Researcher: The target is proteasome assembly chaperone 4 from Babesia: MEVHKASFSVYDKTLNVMSVELKSGVYIWVGDESLTFQDLHCGFPNTTIQGEDTLGTTLIGDLDAISSDISKALAKKLNIPVFLSLNYDETDCTVQSVLQQELMDTIINMYPQYVKT

The starting binder is a nanobody: QVQLQESGGGLVQAGSSLRLACAATGSSLTFNRMGWYRQAPGKQRGMVAIIQRGGNPYYADSVKGRFTISRDNAKNTVYLQMNSLKPEDTATYYCHATALRYIGSYLGEADYWGQGTQVTVSS

In silico complex, binder last:
């Protein structure tokens, strides 16, 4: 099993990424050097019968965590299930928006073979 | 070879304005961050302003409200509008950019620096 590694920055703070491909999806861990694991959300690429929303579920952590939204967005973009553990304690909405943008870009560059055209 | 070229520095009086520009040449890289750092004689280099690809700016407290950073992604150029300049703004201003690059199997940020442009603010 190959571990894919990356890093990206949100302003002047750097975050590490570790990701592995699963039989049916990808697992993505994001965090600092403390290697914490207190958040886990799964996003699915499929939509409801009405075709409007991606599905997701919280496995560990808060239901309203930004990682829930990010896991759904990634699953939609990659068209595979995404298990995201985001271990970054930030409540500022502007910083969270930058985090989401940079993480999305990093994962898209990590897995270009999955990106839906 | 990627090169960052600064322009727009000079000598001005306190209260004046300057606009710095930094253009990236020699590559079609897309930079995830661009920014400005400054170093006064005898001081450490410090962050002035950073702007992410999406246009989200971040400023040092000492320049917030006076300086405005912007970028033109099509031209790979970052700008720093410096208003209400003070003598303590006197420094060499360095352009900085980062891009995601593979180093072996690791996808990380590569740093690029300009040569610097002098800004001198006289009282």

What is the site like?

Modeller: It pairs a target strand, Lys5 through Val10, and the following loop residue Tyr11 with a helix face spanning Ser97 through Met110. Numbering is sequential along each chain, without an antibody scheme. All structures and effects here are computed predictions rather than measurements.

Researcher: What happens with the binder edits Arg33 to Ile in CDR1 and Pro57 to Val in CDR2?

Modeller: The starting nanobody, our baseline, has no reliable placement, so its contacts are unknown. This pair is expected to hurt, and the placement stays uncertain.

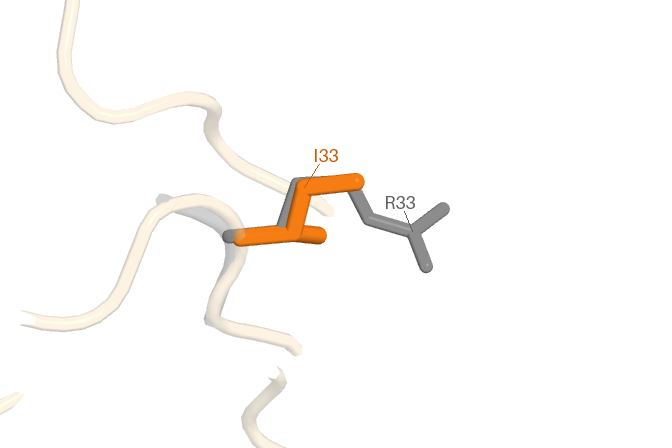
Arg33 to Ile, with the old side chain gray and the new orange; target residues, blue in other close-ups, are too distant to appear. Each close-up shows one of several predicted models, with close polar atoms joined by dashes; only those that persist from model to model count as bonds in the text.

Researcher: And Arg33 to Met with Tyr58 to Leu in CDR2?

Modeller: That is predicted to be harmful, with no trustworthy contacts to explain why.

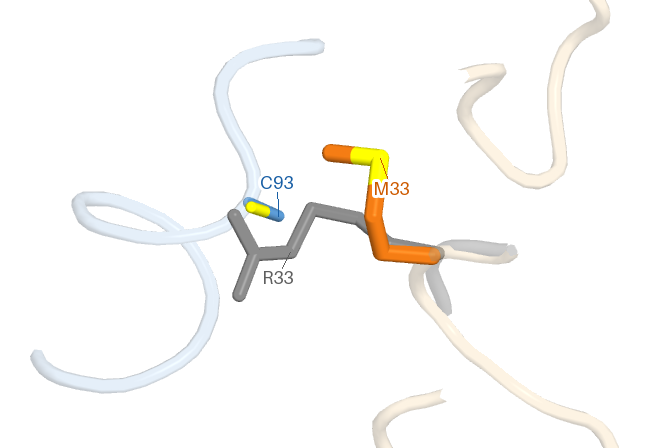
Arg33 to Met, with target Cys93.

Researcher: What about Gly54 to Ser in CDR2 with Glu109 to Gln in CDR3?

Modeller: They are expected to hurt. The nanobody's position remains unresolved.

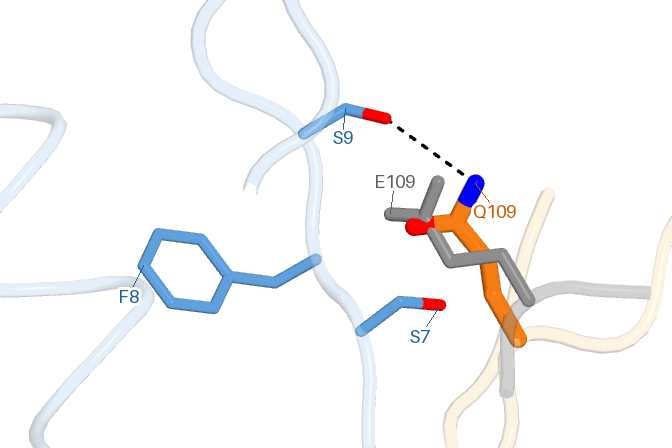
Glu109 to Gln, with target Ser7, Phe8 and Ser9.

Researcher: Leu100 to Met and Leu107 to Phe, both in CDR3?

Modeller: These hydrophobic swaps are predicted to be harmful, again without a dependable structure to interpret.

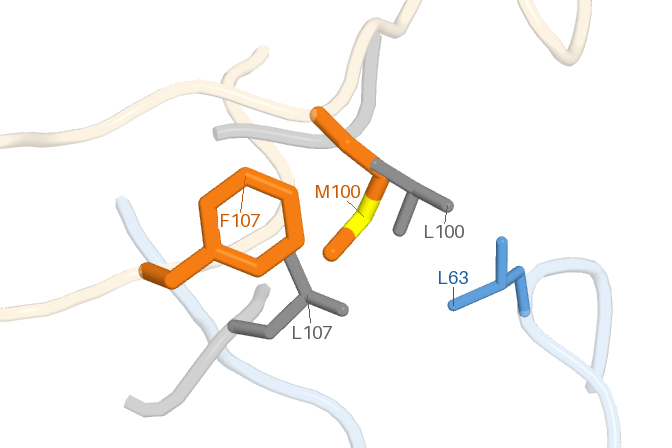
Leu100 to Met and Leu107 to Phe, with target Leu63.

Researcher: Asn56 to Leu in CDR2, with Leu100 to Arg?

Modeller: This variant is predicted to be helpful and becomes the baseline. The nanobody now has a credible position: Leu56 rests against target Thr94, while Arg100 hydrogen-bonds to target Thr106 and the Ser7 backbone. Arginine's long, polar side chain may link helix and strand, though either edit could supply the gain.

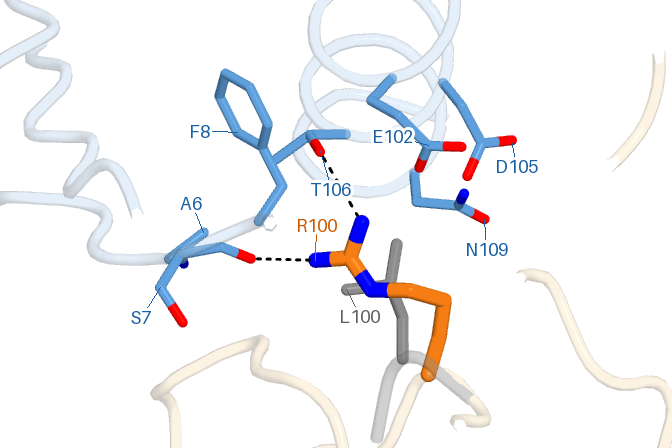
Leu100 to Arg, with target Ser7, Glu102, Asp105 and Thr106.

Researcher: What does Arg100 to Gly do, given those hydrogen bonds?

Modeller: It is expected to hurt. The placement becomes uncertain again, suggesting that the arginine side chain helps anchor it.

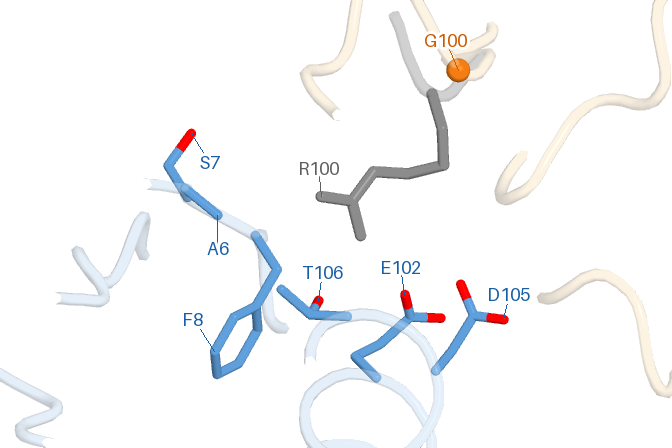
Arg100 to Gly, overlaid on the baseline, with target Ser7 and Thr106.

Researcher: How about Gln52 to Lys and Gly54 to Thr in CDR2?

Modeller: Gln52 touches target Val98 and hydrogen-bonds to Glu102 and the Ser9 backbone; binder Gly54 grazes target Gln101. The pair is predicted to be very harmful, and no reliable arrangement remains. Lost hydrogen bonds or crowding at position 54 could be responsible.

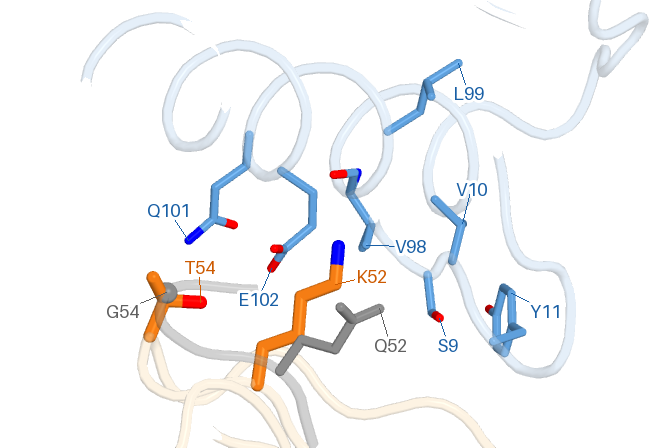
Gln52 to Lys and Gly54 to Thr, overlaid on the baseline, with target Ser9, Val98, Gln101 and Glu102.

Researcher: Tyr106 to Leu, in CDR3?

Modeller: The tyrosine lies against target Lys5 and Ala6 and hydrogen-bonds to Ser7. The edit is predicted to be harmless but no improvement, so the baseline stays. The binder shifts, and leucine keeps the packing without the hydrogen bond, which therefore seems dispensable.

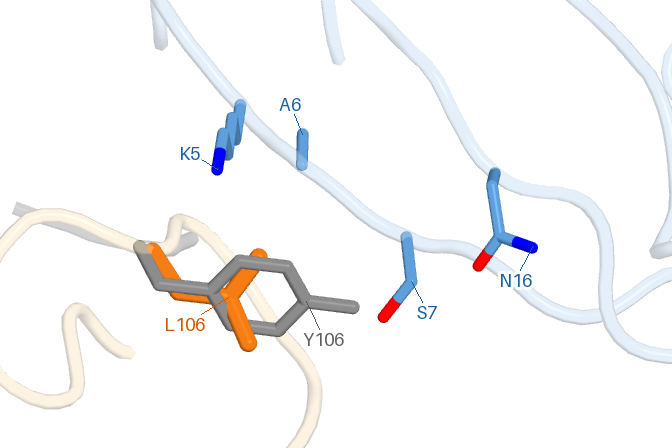
Tyr106 to Leu, with target Lys5, Ala6 and Ser7.

Researcher: And Gln52 to Tyr, where glutamine reaches target Ser9, Val98 and Glu102?

Modeller: That is expected to help greatly and joins the baseline. Tyr52 hydrogen-bonds to the target's Tyr11 backbone and nestles against Tyr11, Val98 and Glu102. Its ring probably fills the space between loop and helix better while still offering a polar group.

Elsewhere, binder Leu56 moves from target Thr94 to Ser97. Binder Arg100 gains a salt bridge to target Glu102 and packing against Asp105, but loses its bond to Ser7. Binder Arg33 also releases the target's Tyr11 backbone.

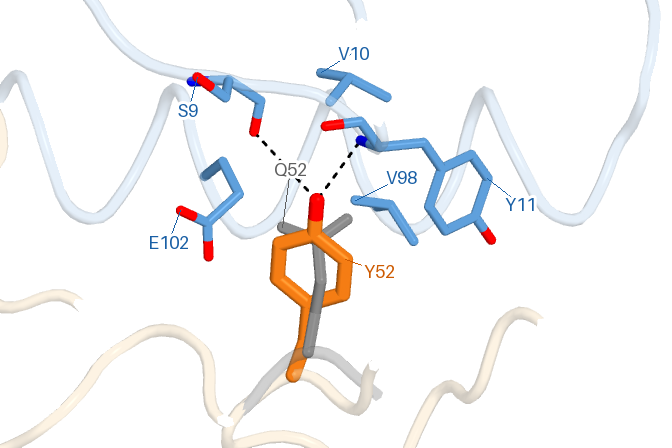
Gln52 to Tyr, with target Ser9, Tyr11, Val98 and Glu102.

Researcher: Arg100 to Thr with Gly108 to Tyr, in CDR3?

Modeller: Arg100 now forms salt bridges with target Glu102 and Asp105, hydrogen-bonds to Thr106 and touches Asn109; binder Gly108 just brushes target Ser7. This variant is expected to hurt badly. Its placement is unclear, perhaps because threonine cannot replace the salt bridges or tyrosine crowds the strand.

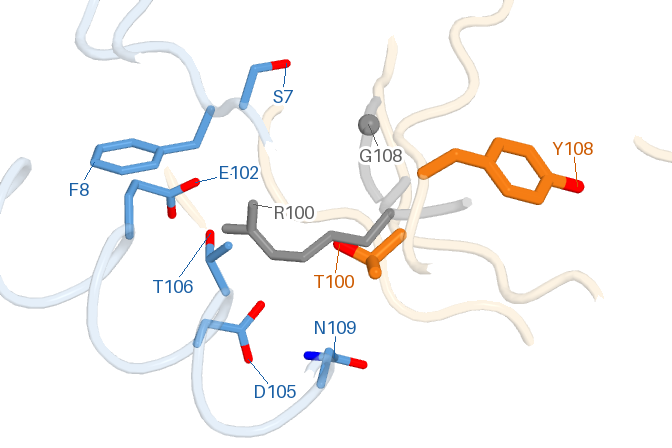
Arg100 to Thr and Gly108 to Tyr, overlaid on the baseline, with target Ser7, Glu102 and Asp105.

Researcher: What about Ile50 to Trp in CDR2, with Leu107 to Val?

Modeller: Ile50 touches target Tyr11. Binder Leu107 pairs its backbone with those of target Lys5 and Ser7, and sits against Ala6, Thr106, Asn109 and Met110. The edits are predicted to be very harmful, leaving no dependable complex. Tryptophan may be too bulky, or valine too short to reach the helix.

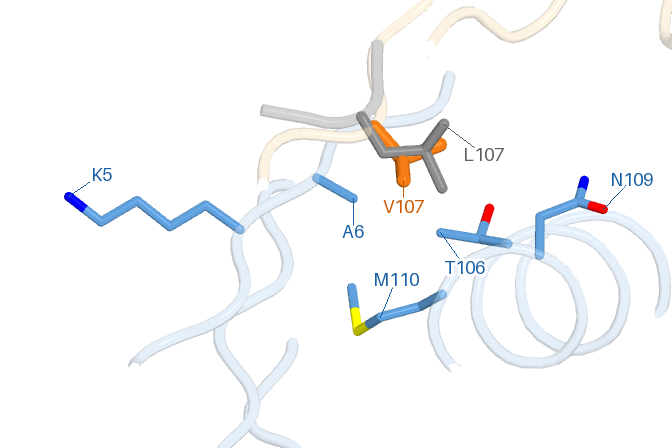
Leu107 to Val, with target Ala6, Thr106, Asn109 and Met110.

Researcher: Leu107 to Gln with Glu109 to Asp?

Modeller: Leu107 spans strand and helix, while binder Glu109 touches target Phe8 and hydrogen-bonds to Ser9, near the like-charged Glu102. Together the edits are expected to hurt severely, and the placement is unresolved. Glutamine may suit the leucine's partly nonpolar niche poorly, and aspartate may fall short of the strand.

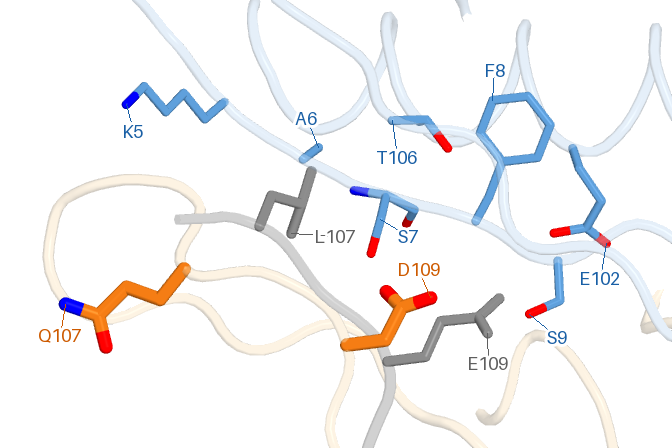
Leu107 to Gln and Glu109 to Asp, with target Ala6, Phe8, Ser9 and Glu102.

Researcher: Tyr58 to Ser with Arg100 to Tyr?

Modeller: Tyr58 leans on target Tyr11, and binder Arg100 pairs with the helix's acids. This combination is predicted to be strongly harmful. Ser58 still touches target Tyr11, Tyr100 meets target Phe8 and hydrogen-bonds to Glu102, and binder Tyr106 gains packing against target Ser7. These contacts probably cannot replace the salt bridges or the ring at 58.

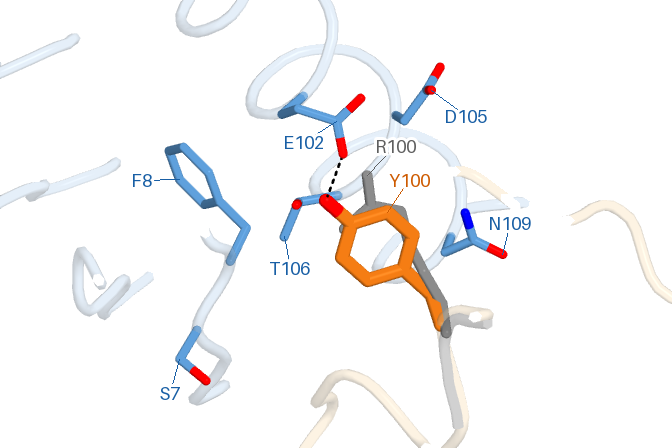
Arg100 to Tyr, with target Phe8, Glu102 and Asp105.

Researcher: Ser105 to Asp, in CDR3?

Modeller: The serine only skims target Lys5. The swap is predicted to be harmless, with essentially no change, and is not kept. Aspartate stays just as peripheral, apparently gaining little from the nearby positive charge.

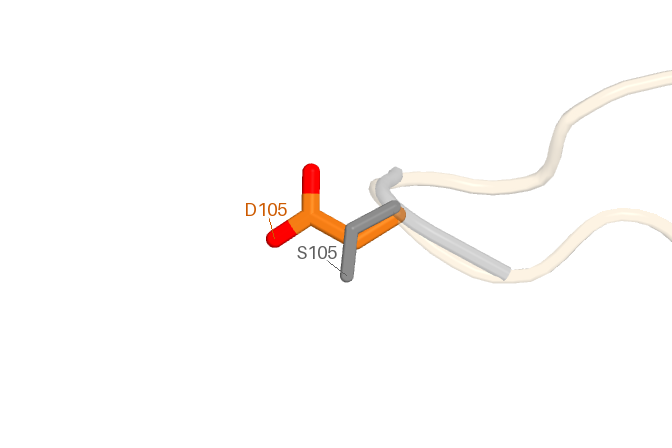
Ser105 to Asp, with no target residue close enough to draw.

Researcher: How about Tyr52 to Ala with Gly108 to Lys?

Modeller: Tyr52 sits among target Tyr11, Val98 and Glu102, while binder Gly108 grazes target Ser7. The variant is expected to hurt greatly. Ala52 touches only target Gln101, Lys108 hardly reaches target Ser7, and binder Tyr106 loses its hydrogen bond there. Removing the ring is the likelier cause, though it is not isolated.

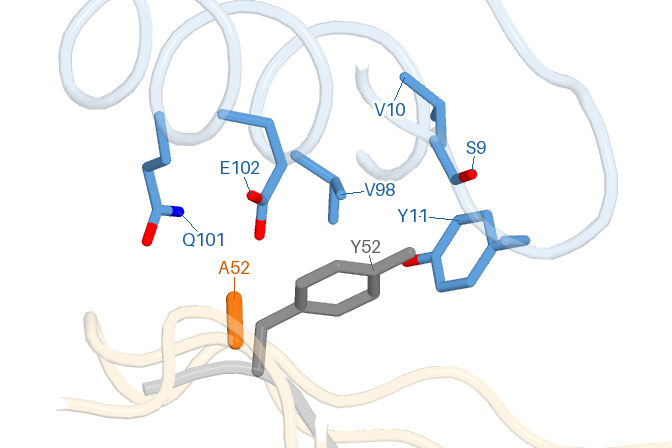
Tyr52 to Ala, with target Tyr11, Val98, Gln101 and Glu102.

Researcher: Tyr58 to Lys with Leu107 to Gln?

Modeller: Tyr58 contacts target Tyr11, and binder Leu107 lies between strand and helix. Replacing both is predicted to be very harmful. No convincing placement survives, plausibly because both spots prefer less polar side chains.

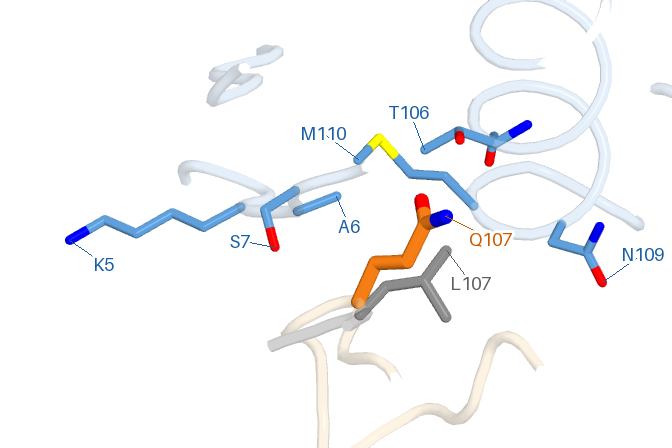
Leu107 to Gln, overlaid on the baseline, with target Ala6, Thr106 and Met110.

Researcher: Tyr58 to Trp with Arg100 to Glu?

Modeller: The old residues meet target Tyr11 and the acidic helix face, respectively. These edits are expected to hurt badly, and the new contacts are uncertain. Glutamate would likely repel target Glu102 and Asp105, though tryptophan may contribute.

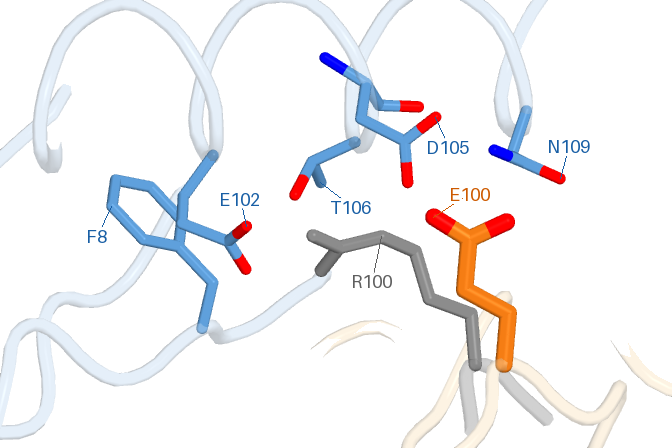
Arg100 to Glu, overlaid on the baseline, with target Glu102 and Asp105.

Researcher: Tyr106 to Glu with Gly108 to Lys?

Modeller: Tyr106 contacts target Lys5, Ala6 and Ser7, and binder Gly108 brushes that serine. The pair is predicted to be helpful and is kept. Glu106 still rests against target Lys5 and Ala6, while Lys108 only grazes target Ser7. Glutamate might complement the target lysine's charge, but no salt bridge appears, and the contacts do not explain the gain.

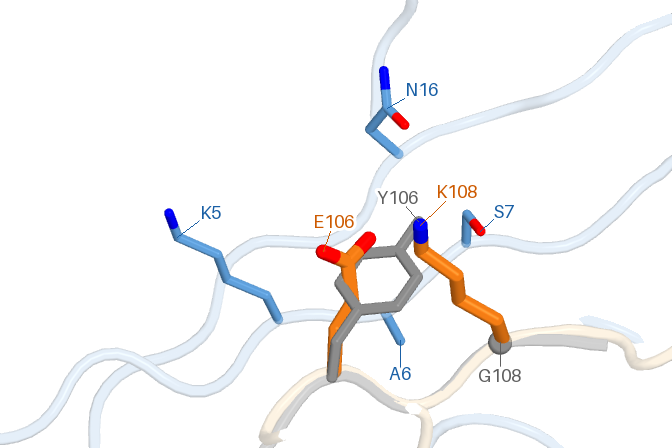
Tyr106 to Glu and Gly108 to Lys, with target Lys5, Ala6 and Ser7.

Researcher: Which design is best overall?

Modeller: The one carrying Gln52 to Tyr, Asn56 to Leu, Leu100 to Arg, Tyr106 to Glu and Gly108 to Lys: QVQLQESGGGLVQAGSSLRLACAATGSSLTFNRMGWYRQAPGKQRGMVAIIYRGGLPYYADSVKGRFTISRDNAKNTVYLQMNSLKPEDTATYYCHATARRYIGSELKEADYWGQGTQVTVSS

Together these edits are expected to help greatly over the start, and the interface is confidently predicted.

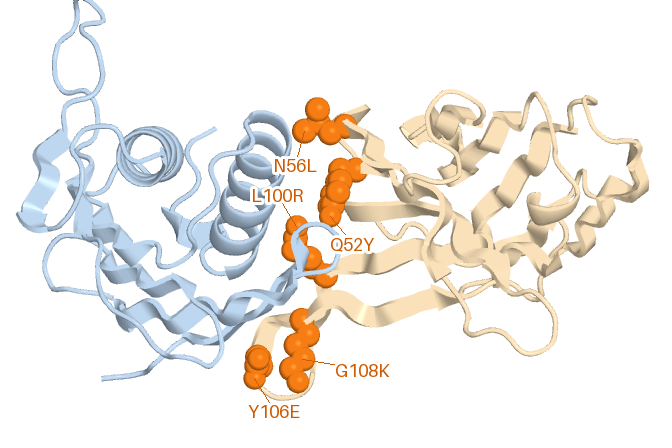
The final complex, with the target pale blue, the binder pale orange and the changed side chains as orange spheres.

Researcher: What does this target want from a binder?

Modeller: The predictions favor holding its strand, loop and helix together. Binder position 52 suits an aromatic ring that can hydrogen-bond, as tyrosine does at target Tyr11, with binder Ile50 and Tyr58 also against that residue and Leu56 against target Ser97 and Val98. The acidic helix favors positive charge: binder Arg100 pairs with target Glu102 and Asp105, supported by a salt bridge from binder Arg53 and a hydrogen bond from Asn32. Along the strand, binder Leu107 supplies backbone pairing and hydrophobic bulk, and binder Glu109 hydrogen-bonds to target Ser9.

Binder positions 105 and 106 look tolerant, and 108 can accept lysine alongside Glu106. The predictions disfavor removing or reversing the charge at 100. They also argue, though only through paired edits, against shrinking Tyr52, enlarging Ile50, replacing Tyr58 or Glu109, and making Leu107 shorter or polar.